# Side-chain replacements in a minibinder against a Nosocomiicoccus hotdog fold thioesterase

The target was a hotdog fold thioesterase from Nosocomiicoccus.

Target sequence: MTNLLEAFNIEIIELNKKRAVIEVDITEAMHQPFGIVHGGMNAVLIETAASLGGTENVEEGYAAGVEINVNHIRPVSSGKLTTTAVPVHIGRTTQVWTAEITNDEGKITAVGRMTLTNMK

Starting binder sequence: SDAEFYRLRELIKAAAKRNDVAAIRRLEAQLEDWARRANRGFLVSVEFDDGGRIKRVRVYLREPQ

Computed backbone of the complex, before any changes:
């Protein structure tokens, strides 16, 4: 988690038990060969936000990803991406979070759902 | 709205780029005052390299304490 935040210069904007918001400036390293952001970056951003938020709900340990679903809605090439994750379910052993990614215009570029398991 | 938080956040980031620790401390005090008035929480984290220069700053919203 920390290495990815540093590697992509992902900034945490808000983080608590019920919300995680991260931002990233799009760089050339995130592009596929033809200049749009690789769809895999949507999964990276959604998992990062959901895992950060999910971990706030674990007293000793962290929340680990089990399953992720991502719909790639709108291509993007430059500017800033904001990922907002909120919980659907916070259980004793399992959490489910939803997330959306928006561009500089506030338009949705991806949506996703993340199932996490609580780890000690 | 959280406009004052975001304004102070950008100022802290700018101070970090010029390695101005005293400015960051003054701006953090302004965040403390804002947080009390807004009933909000925040975090400011400054990491230094081996030479004592600012390597990284993080500023984000949290739950009120």
């Amino acid at each position: 988690m920390t290495n990815l935040l540093e590697a992509f210069n992902i900034e945490i904007i808000e983080l608590n038990k019920k919300r995680a918001v991260i931002e990233v400036d799009i760089t050339e390293a995130m592009h596929q060969p033809f200049g749009i952001v690789h769809g895999g970056m949507n999964a990276v951003l959604i998992e990062t936000a959901a895992s950060l938020g999910g971990t706030e709900n674990v007293e000793e340990g962290y929340a680990a990803g089990v399953e992720i679903n991502v719909n790639h809605i709108r291509p993007v090439s430059s500017g800033k991406l904001t990922t907002t994750a909120v919980p659907v379910h916070i259980g004793r052993t399992t959490q489910v979070w939803t997330a959306e990614i928006t561009n500089d215009e506030g338009k949705i570029t991806a949506v996703g759902r993340m199932t996490l398991t609580n780890m000690k | 709205s959280d406009a004052e938080f975001y304004r102070l956040r950008e100022l802290i980031k700018a101070a970090a780029k010029r390695n101005d620790v005293a400015a960051i401390r003054r701006l953090e005090a302004q965040l403390e005052d804002w947080a009390r008035r807004a009933n909000r929480g925040f975090l400011v984290s400054v990491e230094f390299d081996d030479g004592g220069r600012i390597k990284r700053v993080r500023v984000y919203l949290r739950e009120p304490q």

All structures and effects described here were predicted by computation and may not reflect real binding.

## Charged residues of the first helix and the loops

Design 1 changed the binder's Lys13 and Arg62 to Glu. Lys13, in the first helix, had formed a salt bridge with target Glu11. Arg62, in a loop, had paired with target Glu56 and hydrogen-bonded to the backbone of target Leu15. Due to these replacements, the predicted interaction was severely undermined. The binder could not be placed reliably, perhaps because each reversal of charge set one acid against another.

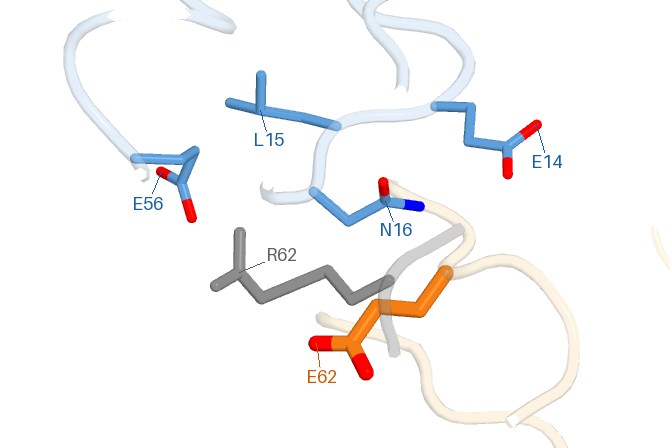
Arg62 to Glu, overlaid on the earlier pose near target Leu15 and Glu56, with the old side chain gray, the new one orange and target residues blue. Dashes in these pictures mark polar contacts in a single prediction; the description keeps to bonds found in a majority of the models.

Design 2 changed Arg62 to Ile and Arg40, a loop residue paired with target Glu14, to Leu. Predicted binding moved sharply downward, and no dependable complex emerged. Neither hydrocarbon side chain could form a salt bridge, although their separate effects were unresolved.

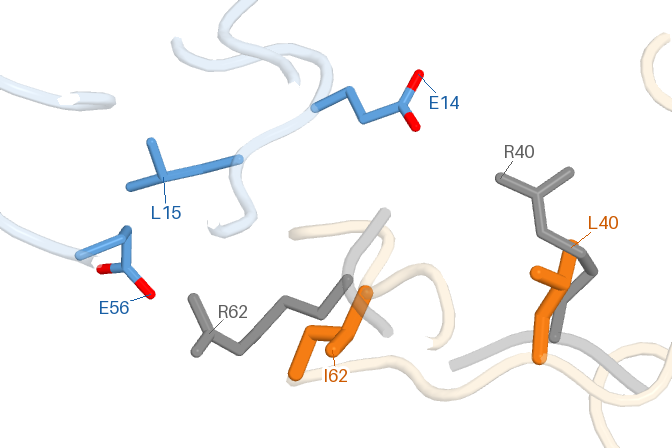
Arg62 to Ile and Arg40 to Leu, overlaid on the earlier pose beside target Glu14, Leu15 and Glu56.

Design 3 changed only Arg62 to Phe, at the contact with target Leu15 and Glu56. For this variant, modelled binding deteriorated greatly and the pose was uncertain. The single replacement suggested that position 62 needed a positive charge, which Glu, Ile and Phe all lacked.

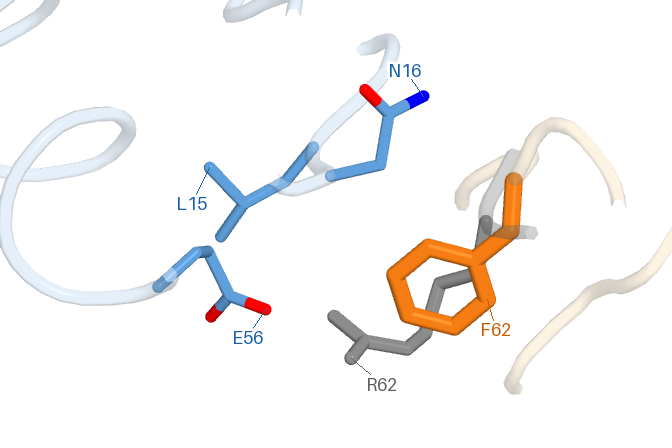
Arg62 to Phe, overlaid on the earlier pose near target Leu15, Asn16 and Glu56.

Design 4 changed Lys13, the partner of target Glu11, to Phe. This was read as a large loss for predicted binding. No arrangement was well supported, possibly because a bulky nonpolar ring made a poor neighbor for a carboxylate.

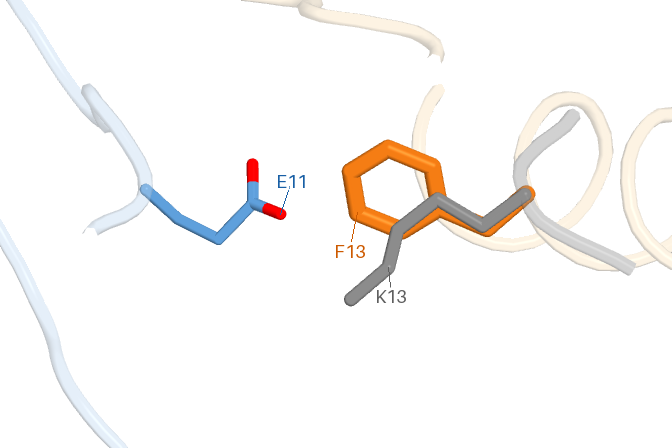
Lys13 to Phe, with target Glu11.

Design 5 changed the same Lys13 to Thr, again opposite target Glu11. The replacement seemed to hurt computed binding, though less than Phe had. Placement remained unreliable. Small, polar Thr may have suited the charged surroundings better than a ring while still failing to offset the acid.

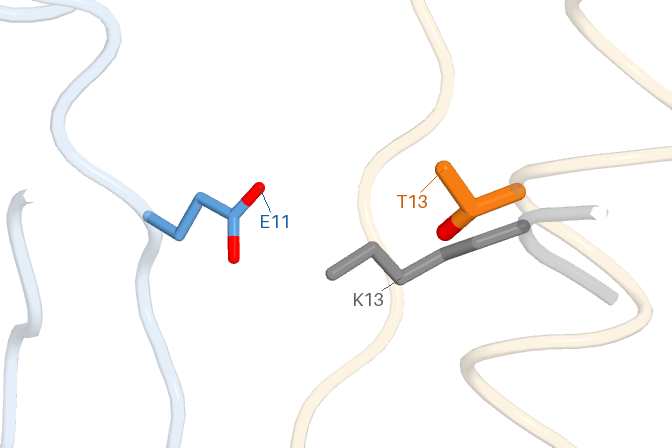
Lys13 to Thr, with target Glu11.

Design 6 changed Glu63, a loop residue resting against target Asn16, to Met. The variant was predicted to be far less able to bind, and it had no credible pose. The original packing contact did not explain so large an effect.

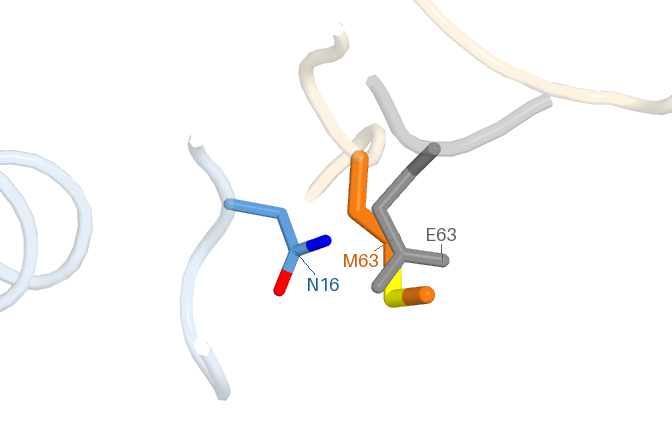
Glu63 to Met, with target Asn16.

Design 7 changed Arg40, the partner of target Glu14, to Lys. With this replacement, the predicted interaction was essentially undisturbed. Lys40 made no persistent target contact, Glu63 gained a backbone hydrogen bond to target Asn16, and Arg62 lost its bond to target Leu15. The salt bridge at position 40 thus appeared dispensable. The starting binder remained the incumbent.

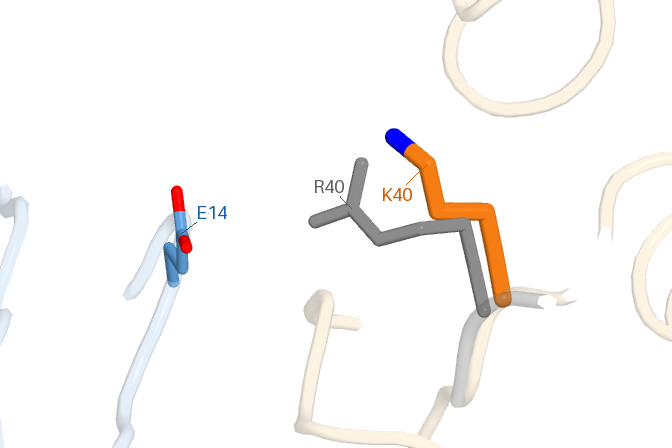
Arg40 to Lys, with target Glu14.

## The second strand and its neighbors

Design 8 changed Arg56 to Lys, Tyr60 to Val and Glu63 to Arg. In the binder's second strand, Arg56 had paired with target Glu6, and Tyr60 had covered target Ile12, Ile13 and Leu15. Glu63 had touched target Asn16. The direction of predicted binding was steeply downward, with no trustworthy pose. Val may have been too small to cover the hydrophobic patch, but the other replacements could also have contributed.

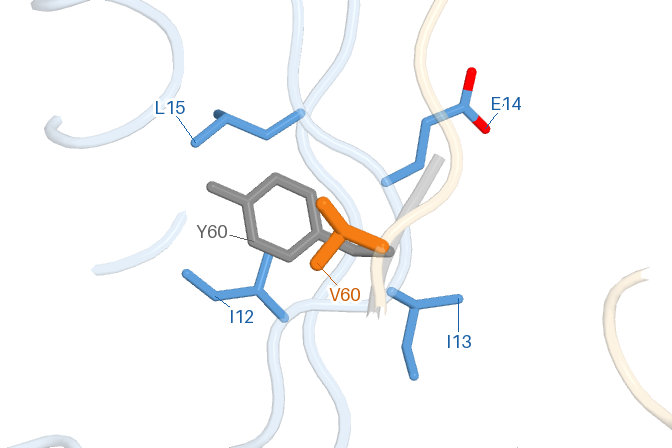
Tyr60 to Val, overlaid on the earlier pose against target Ile12, Ile13, Glu14 and Leu15.

Design 9 changed Arg9 to Met, Lys13 to Arg and Leu61 to Glu. The first two had formed salt bridges with target Glu11. Leu61 had lain against target Glu14, its backbone hydrogen-bonded to those of target Ile13 and Leu15, as in a shared β-sheet. Modelled binding deteriorated markedly, and the complex was poorly defined. Plausible causes included the charge lost at position 9 and an acid introduced beside target Glu14.

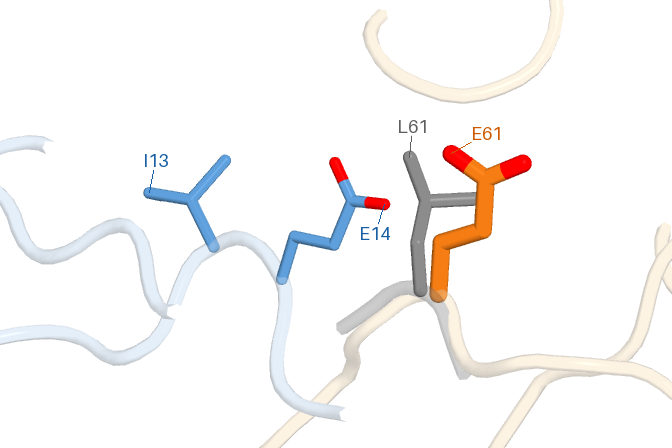
Leu61 to Glu, overlaid on the earlier pose beside target Ile13 and Glu14.

Design 10 changed Arg56 to His and Arg58 to Trp. Arg56 had paired with target Glu6, whereas Arg58, in the same strand, had only grazed target Leu5. The pair counted as a gain for predicted binding and became the incumbent. Trp58 packed against target Leu5 and Ile12, and His56 hydrogen-bonded to target Glu11. Binder Lys55 took over the salt bridge with target Glu6, while Lys13 lost its own with target Glu11. Burial of hydrophobic surface by the indole ring was a plausible benefit, but neither replacement was tested alone.

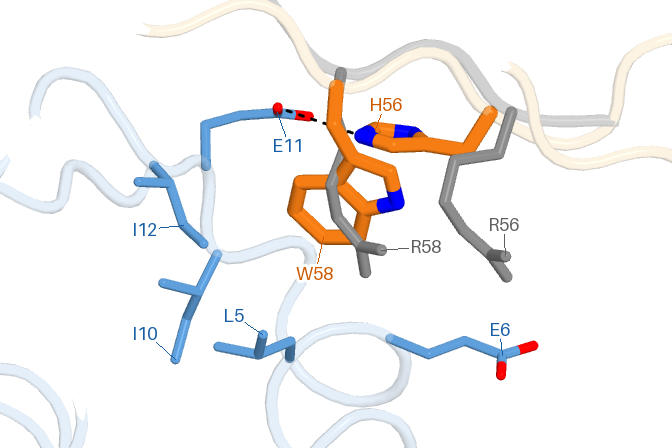
Arg58 to Trp and Arg56 to His, with target Leu5, Glu6, Glu11 and Ile12.

Design 11 changed His56 back to Arg, Tyr60 to Ser and Arg62 to Tyr. The old residues had contacted, respectively, target Glu11, the patch of target Ile12, Ile13 and Leu15, and target Leu15 and Glu56. The combination seemed to hurt computed binding badly and left the placement in doubt. As in earlier designs, a smaller residue at position 60 or an uncharged one at 62 may have been responsible.

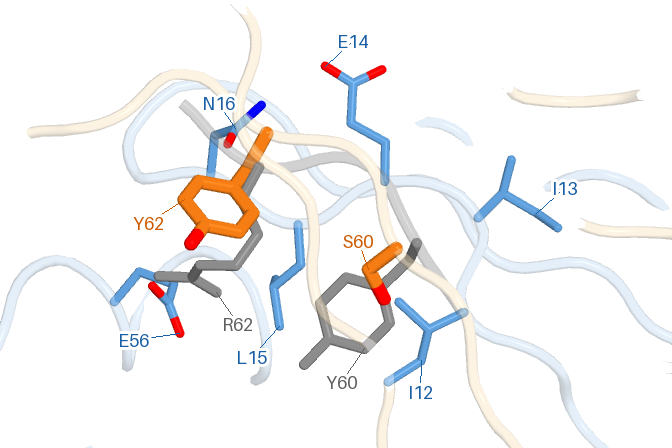
Arg62 to Tyr and Tyr60 to Ser, overlaid on the earlier pose near target Ile12, Ile13, Leu15 and Glu56.

## The first helix, the strand and position 63

Design 12 changed Tyr6, which lay against target Ile13 from the first helix, to Phe. The variant was expected to be better able to bind and became the incumbent. Phe6 kept the same contact, while His56 lost its hydrogen bond to target Glu11. The contacts did not explain the gain, although a ring without a hydroxyl may have better suited the nonpolar isoleucine.

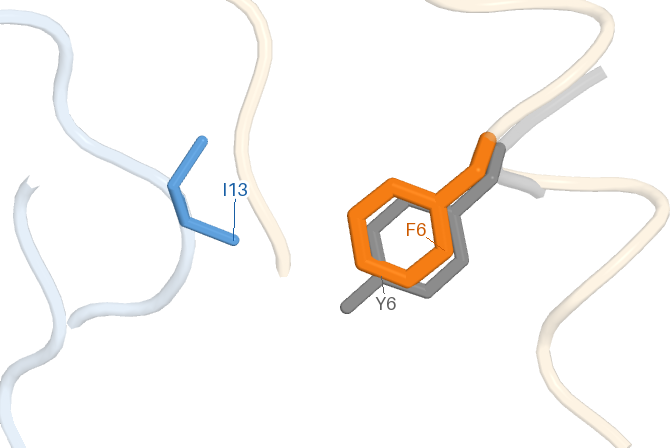
Tyr6 to Phe, with target Ile13.

Design 13 changed Glu63, which rested on target Asn16, to Asp. The replacement left the predicted interaction about as it was and was not retained. Asp63 still packed against target Asn16 and added backbone and side-chain hydrogen bonding to it, but also came close to target Glu14. Repulsion between the acids may have cancelled the benefit.

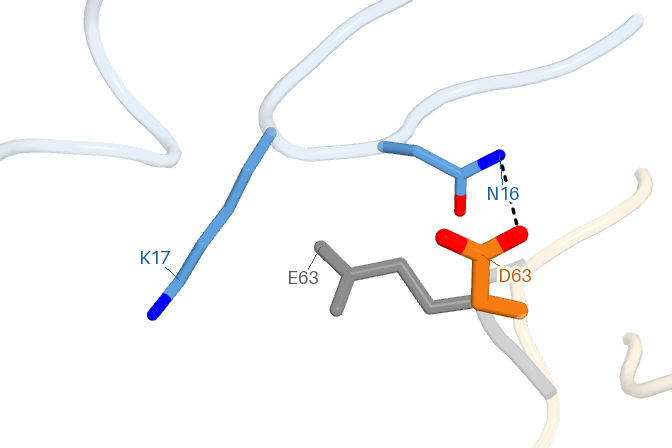
Glu63 to Asp, with target Asn16 and Lys17.

Design 14 changed Arg9 to Leu, Trp58 to Tyr and Leu61 to Met. In the incumbent, Arg9 had engaged target Glu11 and the backbone of target Ile12, Trp58 had covered target Leu5 and Ile12, and Leu61 had made the strand pairing beside target Glu14. Predicted binding fell sharply, and no reliable pose was found. Leu could not reproduce the polar contacts of Arg9, and Tyr offered a smaller ring, so either might have mattered.

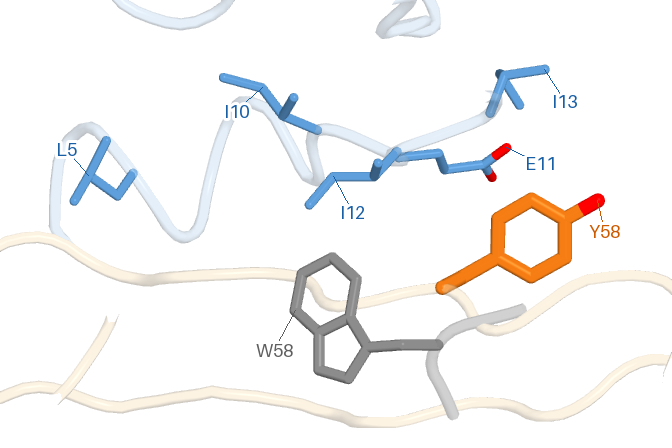
Trp58 to Tyr, with target Leu5, Ile10, Glu11, Ile12 and Ile13.

Design 15 changed Ala38 to Ser, Asn39 to Gly and Glu63 to Asp. Ala38, in the second helix, and Asn39, in the following loop, had made no lasting target contact, while Glu63 had touched target Asn16. For this variant, modelled binding improved, and it became the incumbent. Ser38 and Gly39 likewise made no lasting contact. Asp63 packed against target Asn16 and formed a backbone hydrogen bond with it, without the close approach to target Glu14. His56 regained its bond to target Glu11, and Arg62 lost its bond to target Leu15. Because Asp63 alone had been neutral, the other replacements probably contributed indirectly, perhaps by easing the turn out of the helix.

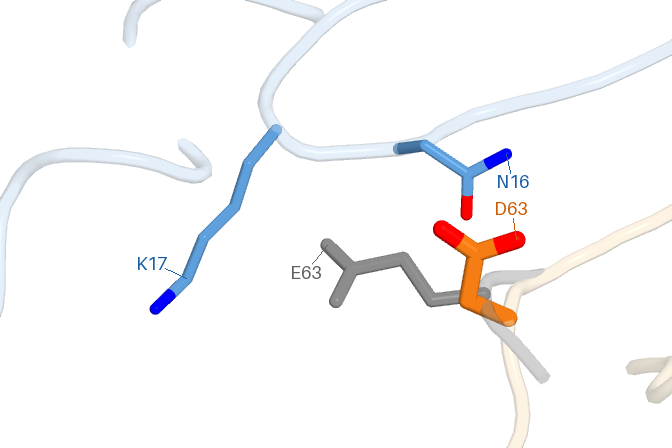
Glu63 to Asp, with target Asn16 and Lys17.

Design 16 changed Arg9 to Leu, Trp58 to Leu and Asp63 to Thr. The old residues had contacted, in order, target Glu11 and Ile12, target Leu5 and Ile12, and target Asn16. The set was judged a large loss for predicted binding, with an unresolved pose. Like design 14, it removed both the arginine and the indole, so their roles could not be separated.

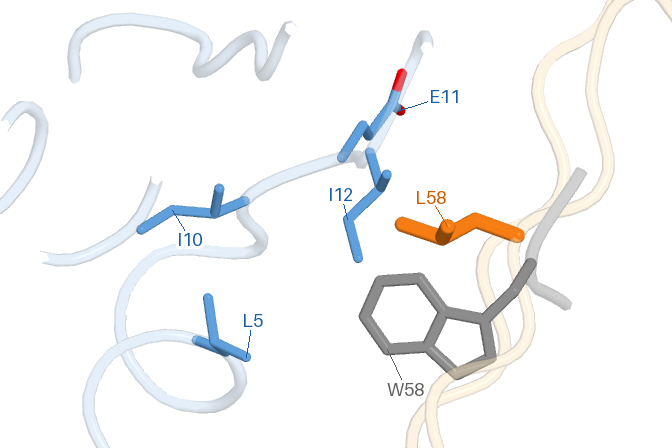
Trp58 to Leu, with target Leu5, Ile10, Glu11 and Ile12.

Design 17 changed Val57 to Asp and Asp63 to Ser. Val57, in the second strand, had only brushed target Glu11, and Asp63 had bonded to target Asn16. The pair appeared to harm computed binding severely, and no convincing complex formed. Asp favors strands much less than Val and may also have repelled target Glu11, though Ser63 could not be excluded as a cause.

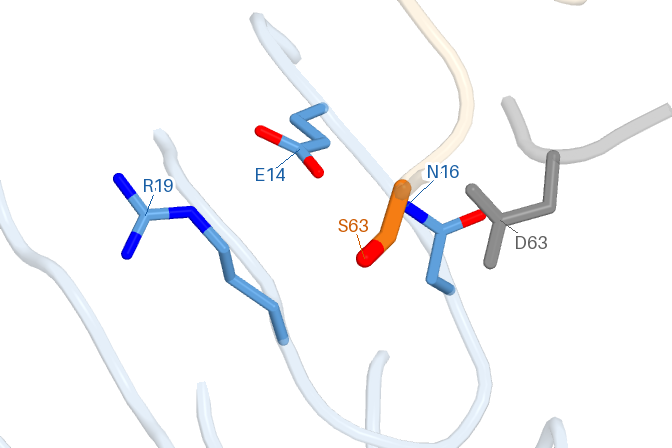
Asp63 to Ser, overlaid on the earlier pose near target Glu14, Asn16 and Arg19.

Design 18 changed Glu10, a first-helix residue without a stable target contact, to Arg. The variant was predicted to be about as able to bind as the incumbent and was not retained. Arg10 also made no stable contact. Lys13 recovered its salt bridge with target Glu11 while Arg9 lost its bond to the backbone of target Ile12, possibly an even exchange.

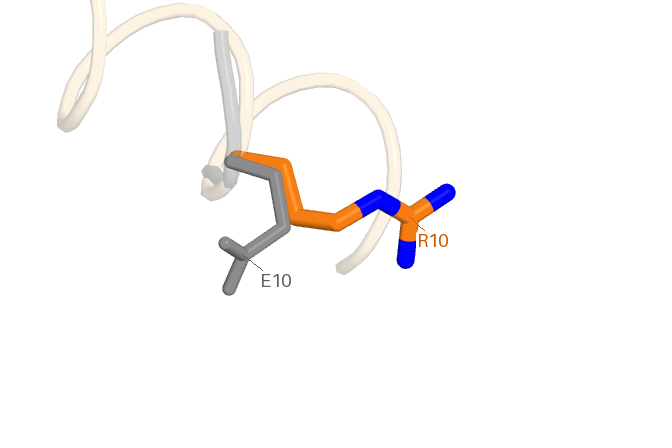
Glu10 to Arg, with no target residue near enough to be drawn.

## The interface as a whole

Design 15 was the best overall. It carried Tyr6 to Phe, Ala38 to Ser, Asn39 to Gly, Arg56 to His, Arg58 to Trp and Glu63 to Asp. Its interface was modelled with confidence, and its predicted binding was far better than that of the starting binder.

Final binder sequence: SDAEFFRLRELIKAAAKRNDVAAIRRLEAQLEDWARRSGRGFLVSVEFDDGGRIKHVWVYLRDPQ

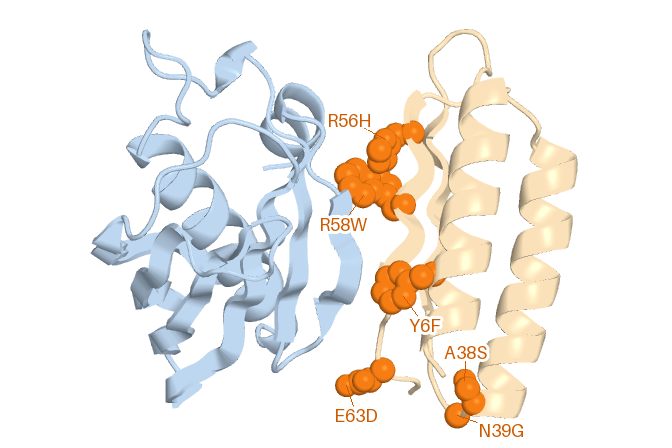
The whole final complex, with the target pale blue, the binder pale orange and side chains differing from the start as orange spheres.

The predictions favored a binder strand paired through the backbone of Leu61 with target Ile13 and Leu15, flanked by aromatic side chains. Phe6 met target Ile13, Trp58 covered target Leu5 and Ile12, and Tyr60 spanned target Ile12 to Leu15. Around this core they favored partners for the target's acids: Arg9 and His56 for Glu11, Lys55 for Glu6 and Arg62 for Glu56. Position 63 accepted either Asp or Glu beside target Asn16.

Single replacements argued against Phe at position 62, Met at 63, and Phe or Thr at 13, even though the Lys13 salt bridge was absent from the best design. Less directly, combined replacements argued against smaller side chains at 58 and 60, loss of the charge at 9, and acids at 57 or 61, near the target's glutamates.